Q: Which surface of the target, a WYL domain-containing protein from Rhodospirillales, does this 87-residue minibinder cover?

Target: MARKPIELGQRFRGVENPRSLWEVEFLYTDGHGVPHARLRNLTTRVDSRTYSCDVIADPRRFRQVELETAE

Starting binder: SVYKEVDKILEELQKKKSISFSSLEKALDEIVPLVHEKLPSPNDEAHYKITPKSDGTFAVRLKIIANFGKNVREFRRKFPAAKSYLQ

Here is the predicted structure of the unmutated complex.
């Protein structure tokens, strides 16, 4: 699994529920030194989920939404 | 226990006459790191959902998933919504 930084504003879809789009709105490191990100459901707006960054980076759990650049 | 601490925080929030959606969000976002520090695994999960209701309240579900999914604790509370969201 390739390590990649989780940054504010990145967007993800859950692999098990790909209809929901999530956006990273807050980053923090817990008291055990584990980095976490708070995800906001952009579809419903009422759902918030916080995971360790390792869980978010796991391609079996989340897939990052990439924007195509058109010129 | 972490569950007693969550109950205490939610009870203090319920003493307010009303609360805005954003203030309730902020309070719940502060609970989540507290829970993670006291859970046995850094990958245990805490989720919440705030649902505006037609009766002028916010229905909150906070779910804590621990012990490899074997322990699921759910907290359900209602909070009076600030008047600006009722108009």
């Amino acid at each position: 699994m390739a390590r990649k930084p989780i940054e504010l504003g990145q967007r993800f879809r859950g692999v098990e529920n790909p209809r929901s789009l999530w956006e990273v709105e807050f980053l923090y490191t817990d008291g055990h030194g584990v980095p976490h990100a708070r995800l906001r459901n952009l579809t419903t707006r009422v759902d918030s989920r916080t995971y360790s960054c390792d869980v978010i980076a796991d391609p079996r759990r989340f897939r990052q939404v990439e924007l195509e650049t058109a010129e | 226990s972490v569950y007693k601490e969550v109950d205490k925080i939610l009870e203090e929030l319920q003493k307010k006459k009303s609360i805005s959606f954003s203030s309730l969000e902020k309070a719940l976002d502060e609970i989540v790191p507290l829970v993670h520090e006291k859970l046995p695994s850094p990958n245990d999960e805490a989720h919440y959902k705030i649902t505006p209701k037609s009766d002028g309240t916010f229905a909150v579900r906070l779910k804590i998933i621990a012990n490899f999914g074997k322990n699921v604790r759910e907290f359900r509370r209602k909070f009076p919504a600030a008047k600006s969201y009722l108009q």

A: Mostly strands and their neighboring loops. All structures and outcomes here are computed predictions, and none has been measured.

Q: Round one makes two binder replacements, Glu37→Asp in helix 2 and Tyr48→Trp in strand 1. What happens?

A: The start has no reliable pose, so its contacts are unknown. The pair is predicted to strengthen binding and becomes the current lead. Asp37 hydrogen-bonds to target Gly31's backbone and, through its own backbone, to His32. Trp48 rests against target Asp47 and Ser48, pairing backbones with Ser48. Neither replacement can be credited alone.

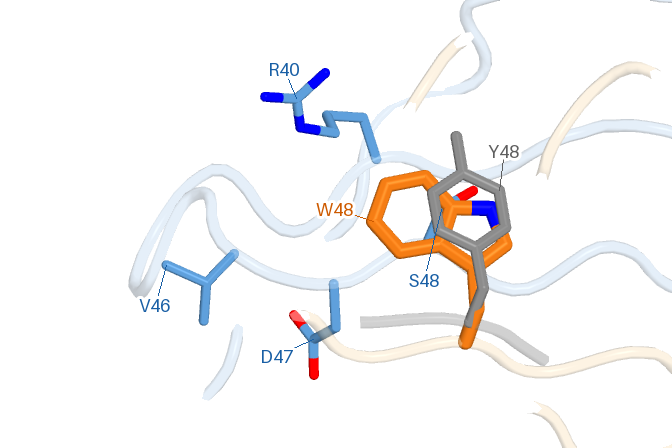
Tyr48→Trp, old side chain gray and new orange, with target Arg40, Val46, Asp47 and Ser48 in blue. These views use one predicted model apiece and draw its polar contacts as dashes; the text goes by what most predictions agree on, which may be fewer bonds.

Q: Asp29, in helix 2, forms a salt bridge with target Arg38 near target Glu25. What about Asp29→Asn?

A: The modelled interface improves, and Asn29 is kept. It still touches Arg38, so relieving repulsion from Glu25 probably outweighs losing the bridge.

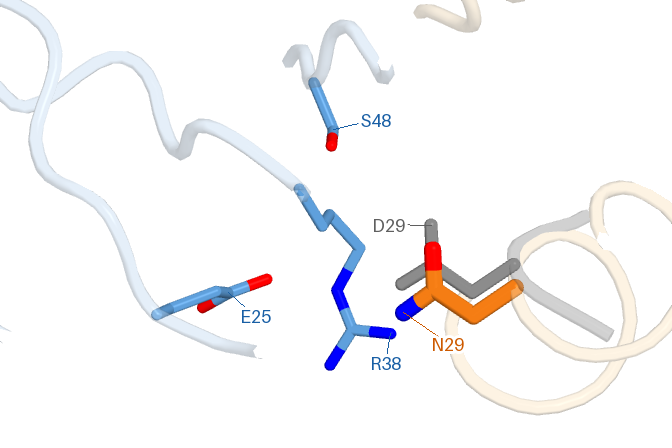
Asp29→Asn with target Glu25 and Arg38.

Q: Loop residue Asp44 grazes target Thr50, Tyr51 and Ser52. And Asp44→His?

A: It is predicted to be tolerated, without gain, so Asp44 stays. Histidine also brushes target Asp30 and His36, perhaps offsetting contacts lost elsewhere.

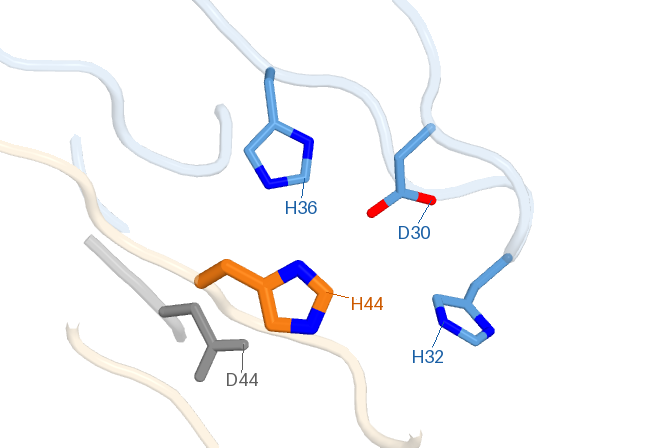
Asp44→His with target Asp30, His32 and His36.

Q: The binder's His36, in helix 2, hydrogen-bonds to target Tyr28 and touches target His36 and Thr50. What does His36→Asn do?

A: It is predicted to weaken binding. Asparagine keeps the other contacts but loses Thr50, which may explain the cost.

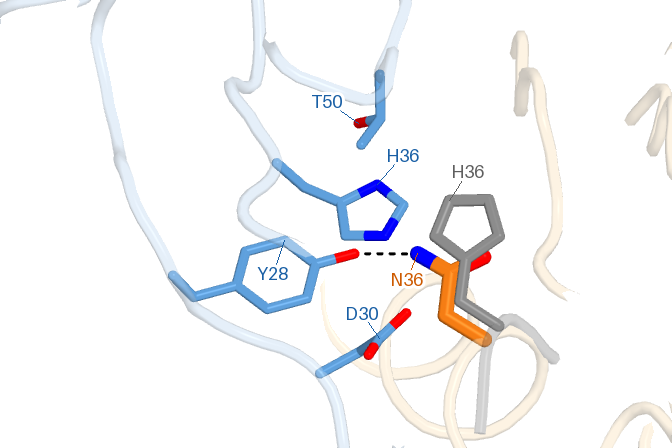
His36→Asn with target Tyr28, His36 and Thr50.

Q: And His36→Leu, replacing that same histidine?

A: This is predicted to stabilize the complex and joins the current lead. Leucine gives up target Tyr28 and His36 but keeps Thr50, while binder Asn43 gains a hydrogen bond to target Ser52. Nonpolar contact with Thr50 seems more valuable than bonding to Tyr28.

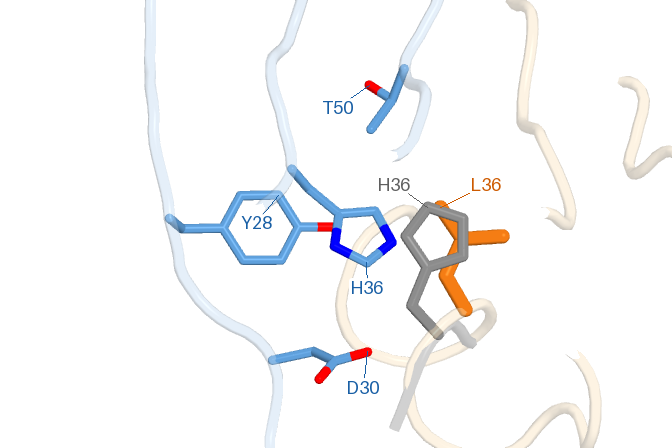
His36→Leu with target Tyr28, His36 and Thr50.

Q: In strand 1, His47 touches target Arg49 and hydrogen-bonds to Tyr51, while Trp48 lies against Asp47 and Ser48. How do His47→Glu and Trp48→Tyr fare together?

A: The modelled interface deteriorates. Glu47 gains a salt bridge to Arg49 but loses the Tyr51 bond, and Tyr48 loses Asp47. Either loss could be responsible.

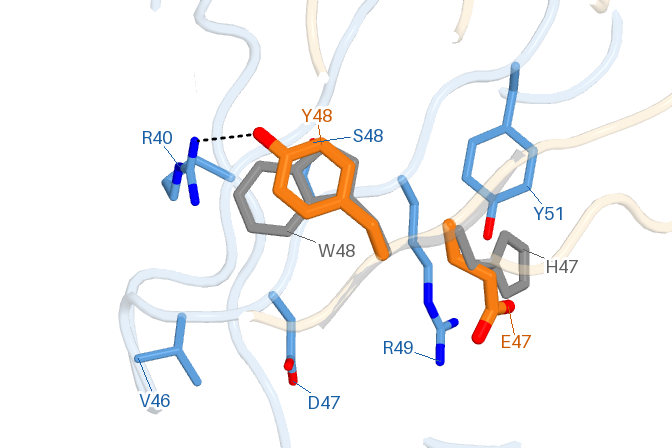
His47→Glu and Trp48→Tyr with target Asp47, Ser48, Arg49 and Tyr51.

Q: What about His47→Met alone?

A: It is predicted to be damaging. Methionine still meets target Arg49 but makes no hydrogen bond to Tyr51, suggesting that histidine's polar ring matters.

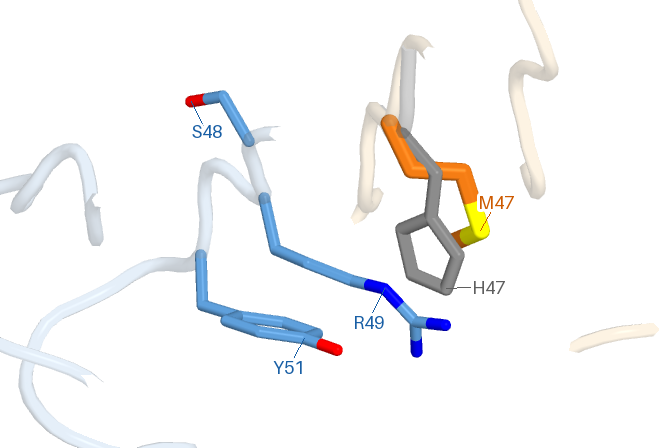
His47→Met with target Arg49 and Tyr51.

Q: Leu36 sits against target Thr50. What follows from Leu36→Tyr?

A: It is predicted to destabilize the complex greatly. Tyrosine meets target His36 instead. Binder Leu39 gains a backbone hydrogen bond, but binder Pro42 loses target Val34, and Asn43 loses its Ser52 bond. The bulky ring may displace the adjoining loop.

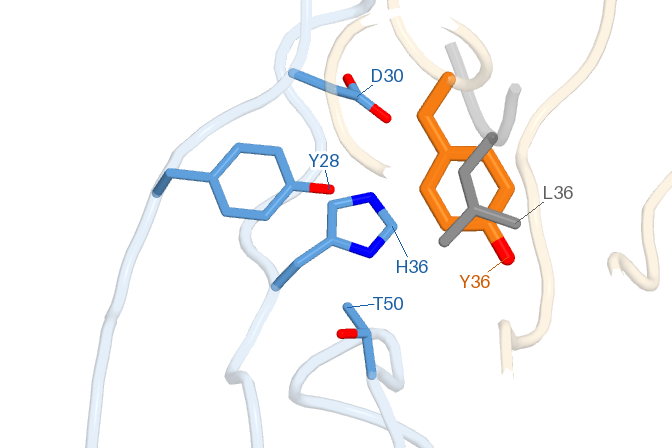
Leu36→Tyr with target His36 and Thr50.

Q: Asp37 bonds to target Gly31 and His32, close to the similarly charged Asp30. And Asp37→Pro?

A: The modelled interface is about as good, so Asp37 remains. Proline retains the backbone bond to His32. Losing the Gly31 bond and shedding the repulsion may cancel out.

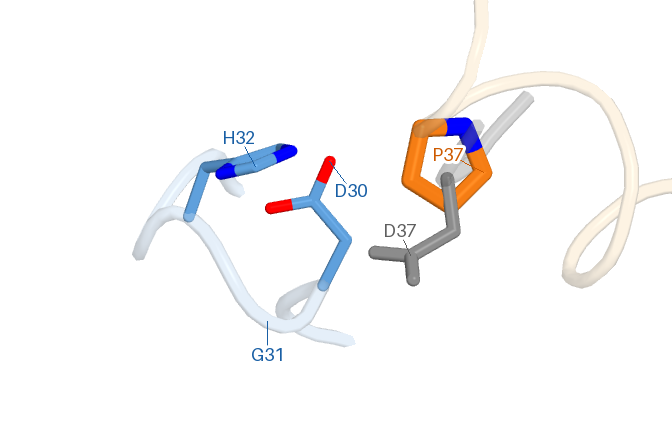
Asp37→Pro with target Asp30, Gly31 and His32.

Q: What if Leu36→Lys puts a charge on the residue touching target Thr50?

A: Binding is predicted to weaken. Lysine hydrogen-bonds to target His36, and binder Glu25 gains a salt bridge to target Arg40, but these apparently cannot make up for leaving Thr50.

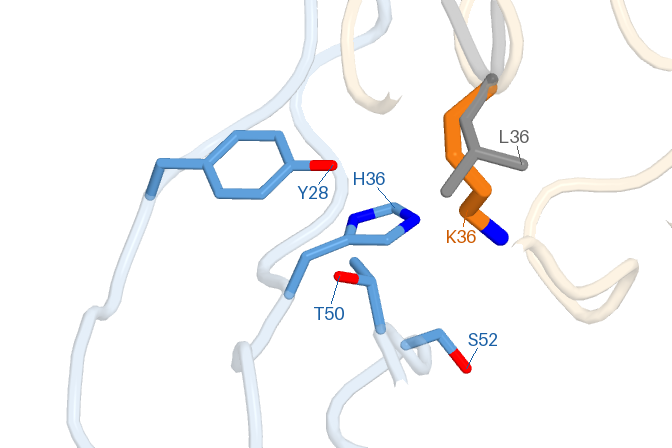
Leu36→Lys with target His36 and Thr50.

Q: Glu45, in strand 1, leans on target Tyr51 and forms a salt bridge with Arg61. What does Glu45→Lys do?

A: It is predicted to be severely damaging. No dependable pose emerges, so the new contacts are unknown, but reversing the charge plausibly turns attraction to Arg61 into repulsion.

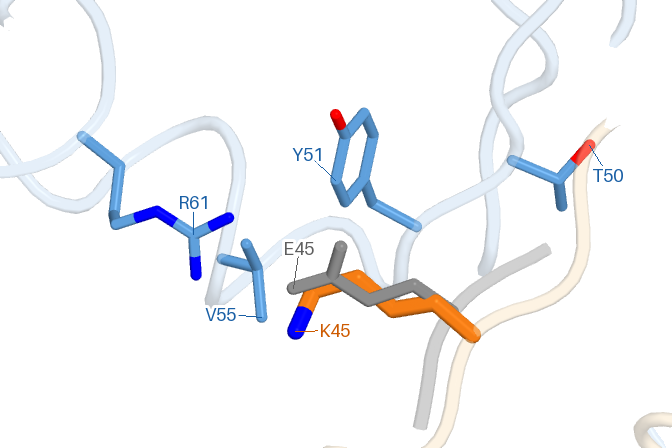
Glu45→Lys laid onto the earlier design's pose, with target Tyr51 and Arg61.

Q: And Glu45→Pro, at the same site?

A: The modelled interface deteriorates sharply. Proline touches target Tyr51 but cannot bridge to Arg61, and binder Leu36 and Asn43 lose target Thr50 and Val55, respectively. Its constrained backbone may also distort the strand.

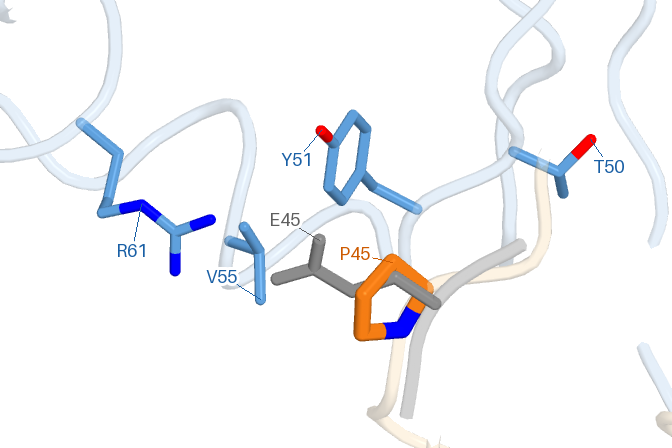
Glu45→Pro with target Tyr51 and Arg61.

Q: Leu36 contacts target Thr50, which Asp44 only skims. How does a round combining Leu36→Val and Asp44→Glu go?

A: The combination is predicted to destabilize the complex. Valine trades Thr50 for target Asp30 and His36, while Glu44 brings negative charge near Asp30. Either could contribute.

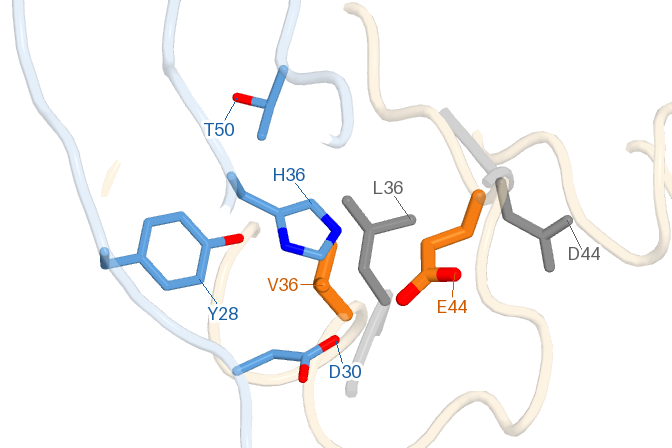
Leu36→Val and Asp44→Glu with target Asp30, His36 and Thr50.

Q: Ile50, in strand 1, pairs backbones with target Val46. What about Ile50→Leu?

A: It is predicted to weaken binding. The backbone bond survives, so the contacts don't explain this. Isoleucine's greater preference for strands is one possibility.

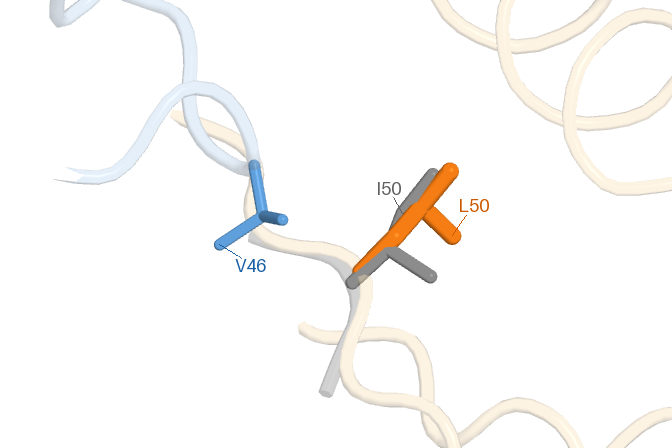
Ile50→Leu with target Val46.

Q: Asn29 lies against target Arg38. And Asn29→Phe?

A: The modelled interface deteriorates. Phenylalanine keeps Arg38, and binder Glu25 bridges to target Arg40, but Pro42 loses target Val34 and Trp48 loses target Asp47. The larger residue may shift how the binder sits.

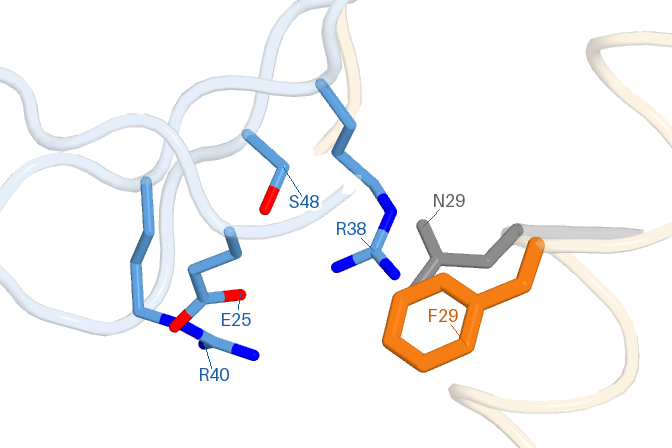
Asn29→Phe with target Glu25, Arg38 and Arg40.

Q: Ala46, in strand 1, pairs backbones with target Thr50. What comes of Ala46→Thr?

A: This replacement is predicted to be damaging. The pairing holds, but binder Leu36 moves from Thr50 to target Tyr28 and His36, and Asn43 loses its bond to target Ser52. Threonine may crowd this spot.

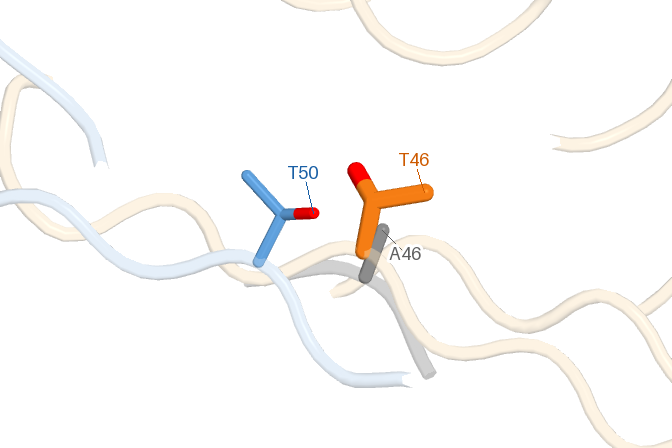
Ala46→Thr with target Thr50.

Q: Back at Glu45, beside target Tyr51 and Arg61, what about Glu45→Thr?

A: It is predicted to destabilize the complex. Threonine keeps Tyr51, but the Arg61 bridge disappears, as does Asn43's bond to target Ser52. The missing negative charge is the likely cause, consistent with lysine and proline here.

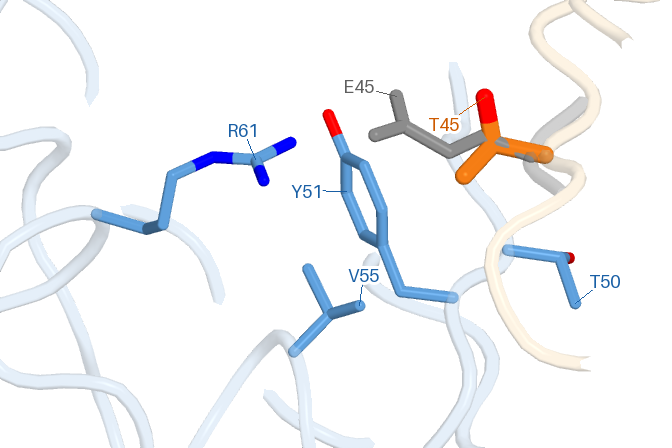
Glu45→Thr with target Tyr51 and Arg61.

Q: Trp48 covers target Asp47 and Ser48. How does Trp48→Gln fare?

A: Binding is predicted to weaken greatly. The binder can no longer be placed reliably, which suggests that the broad ring helps seat the strand.

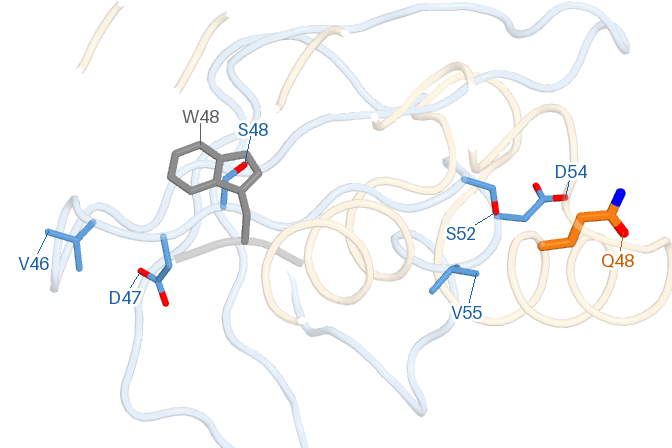
Trp48→Gln laid onto the earlier design's pose, with target Asp47 and Ser48.

Q: Loop residue Asn43 hydrogen-bonds to target Ser52 and touches Val55. And Asn43→Tyr?

A: It is predicted to be tolerated, leaving the current lead unchanged. Tyrosine only brushes target Asp54 and Val55, so the Ser52 bond appears dispensable.

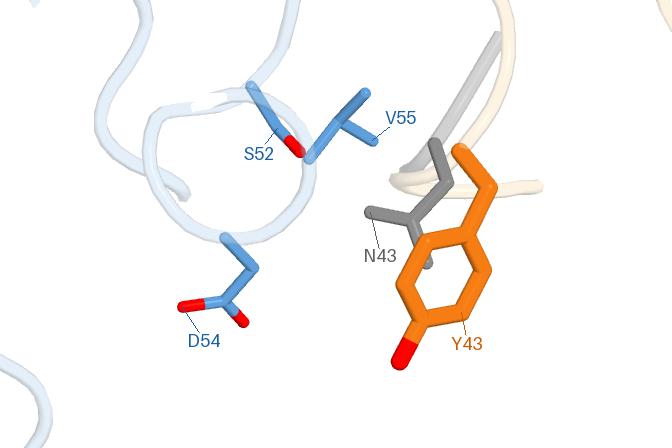
Asn43→Tyr with target Ser52, Asp54 and Val55.

Q: Which design comes out best overall?

A: The one carrying Asp29→Asn, His36→Leu, Glu37→Asp and Tyr48→Trp. Its interface is confidently modelled, and it is predicted to bind far better than the start.

Final binder: SVYKEVDKILEELQKKKSISFSSLEKALNEIVPLVLDKLPSPNDEAHWKITPKSDGTFAVRLKIIANFGKNVREFRRKFPAAKSYLQ

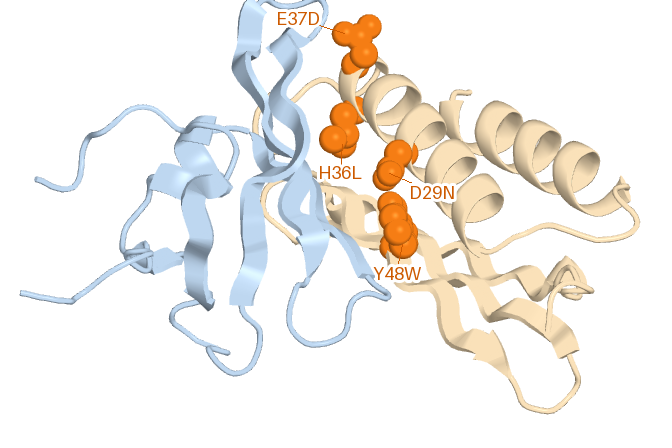
The final complex, target pale blue and binder pale orange, with side chains that differ from the start as orange spheres.

Q: What does this target want from a binder?

A: The predictions favor a binder strand whose positions 46, 48 and 50 pair backbones with target Thr50, Ser48 and Val46. Along it, they prefer negatively charged Glu45 for target Arg61, small Ala46, His47 for hydrogen bonding to target Tyr51, a broad tryptophan ring at 48 and isoleucine at 50. On helix 2, they favor compact, neutral Asn29 by target Arg38 and nonpolar Leu36 against Thr50.

Binder positions 37, 43 and 44 each tolerate the lone replacement tried there. The predictions argue against removing the charge at 45, shrinking 48, enlarging 46, placing an acid or a bulky ring at 29, and choosing a residue at 36 that abandons target Thr50.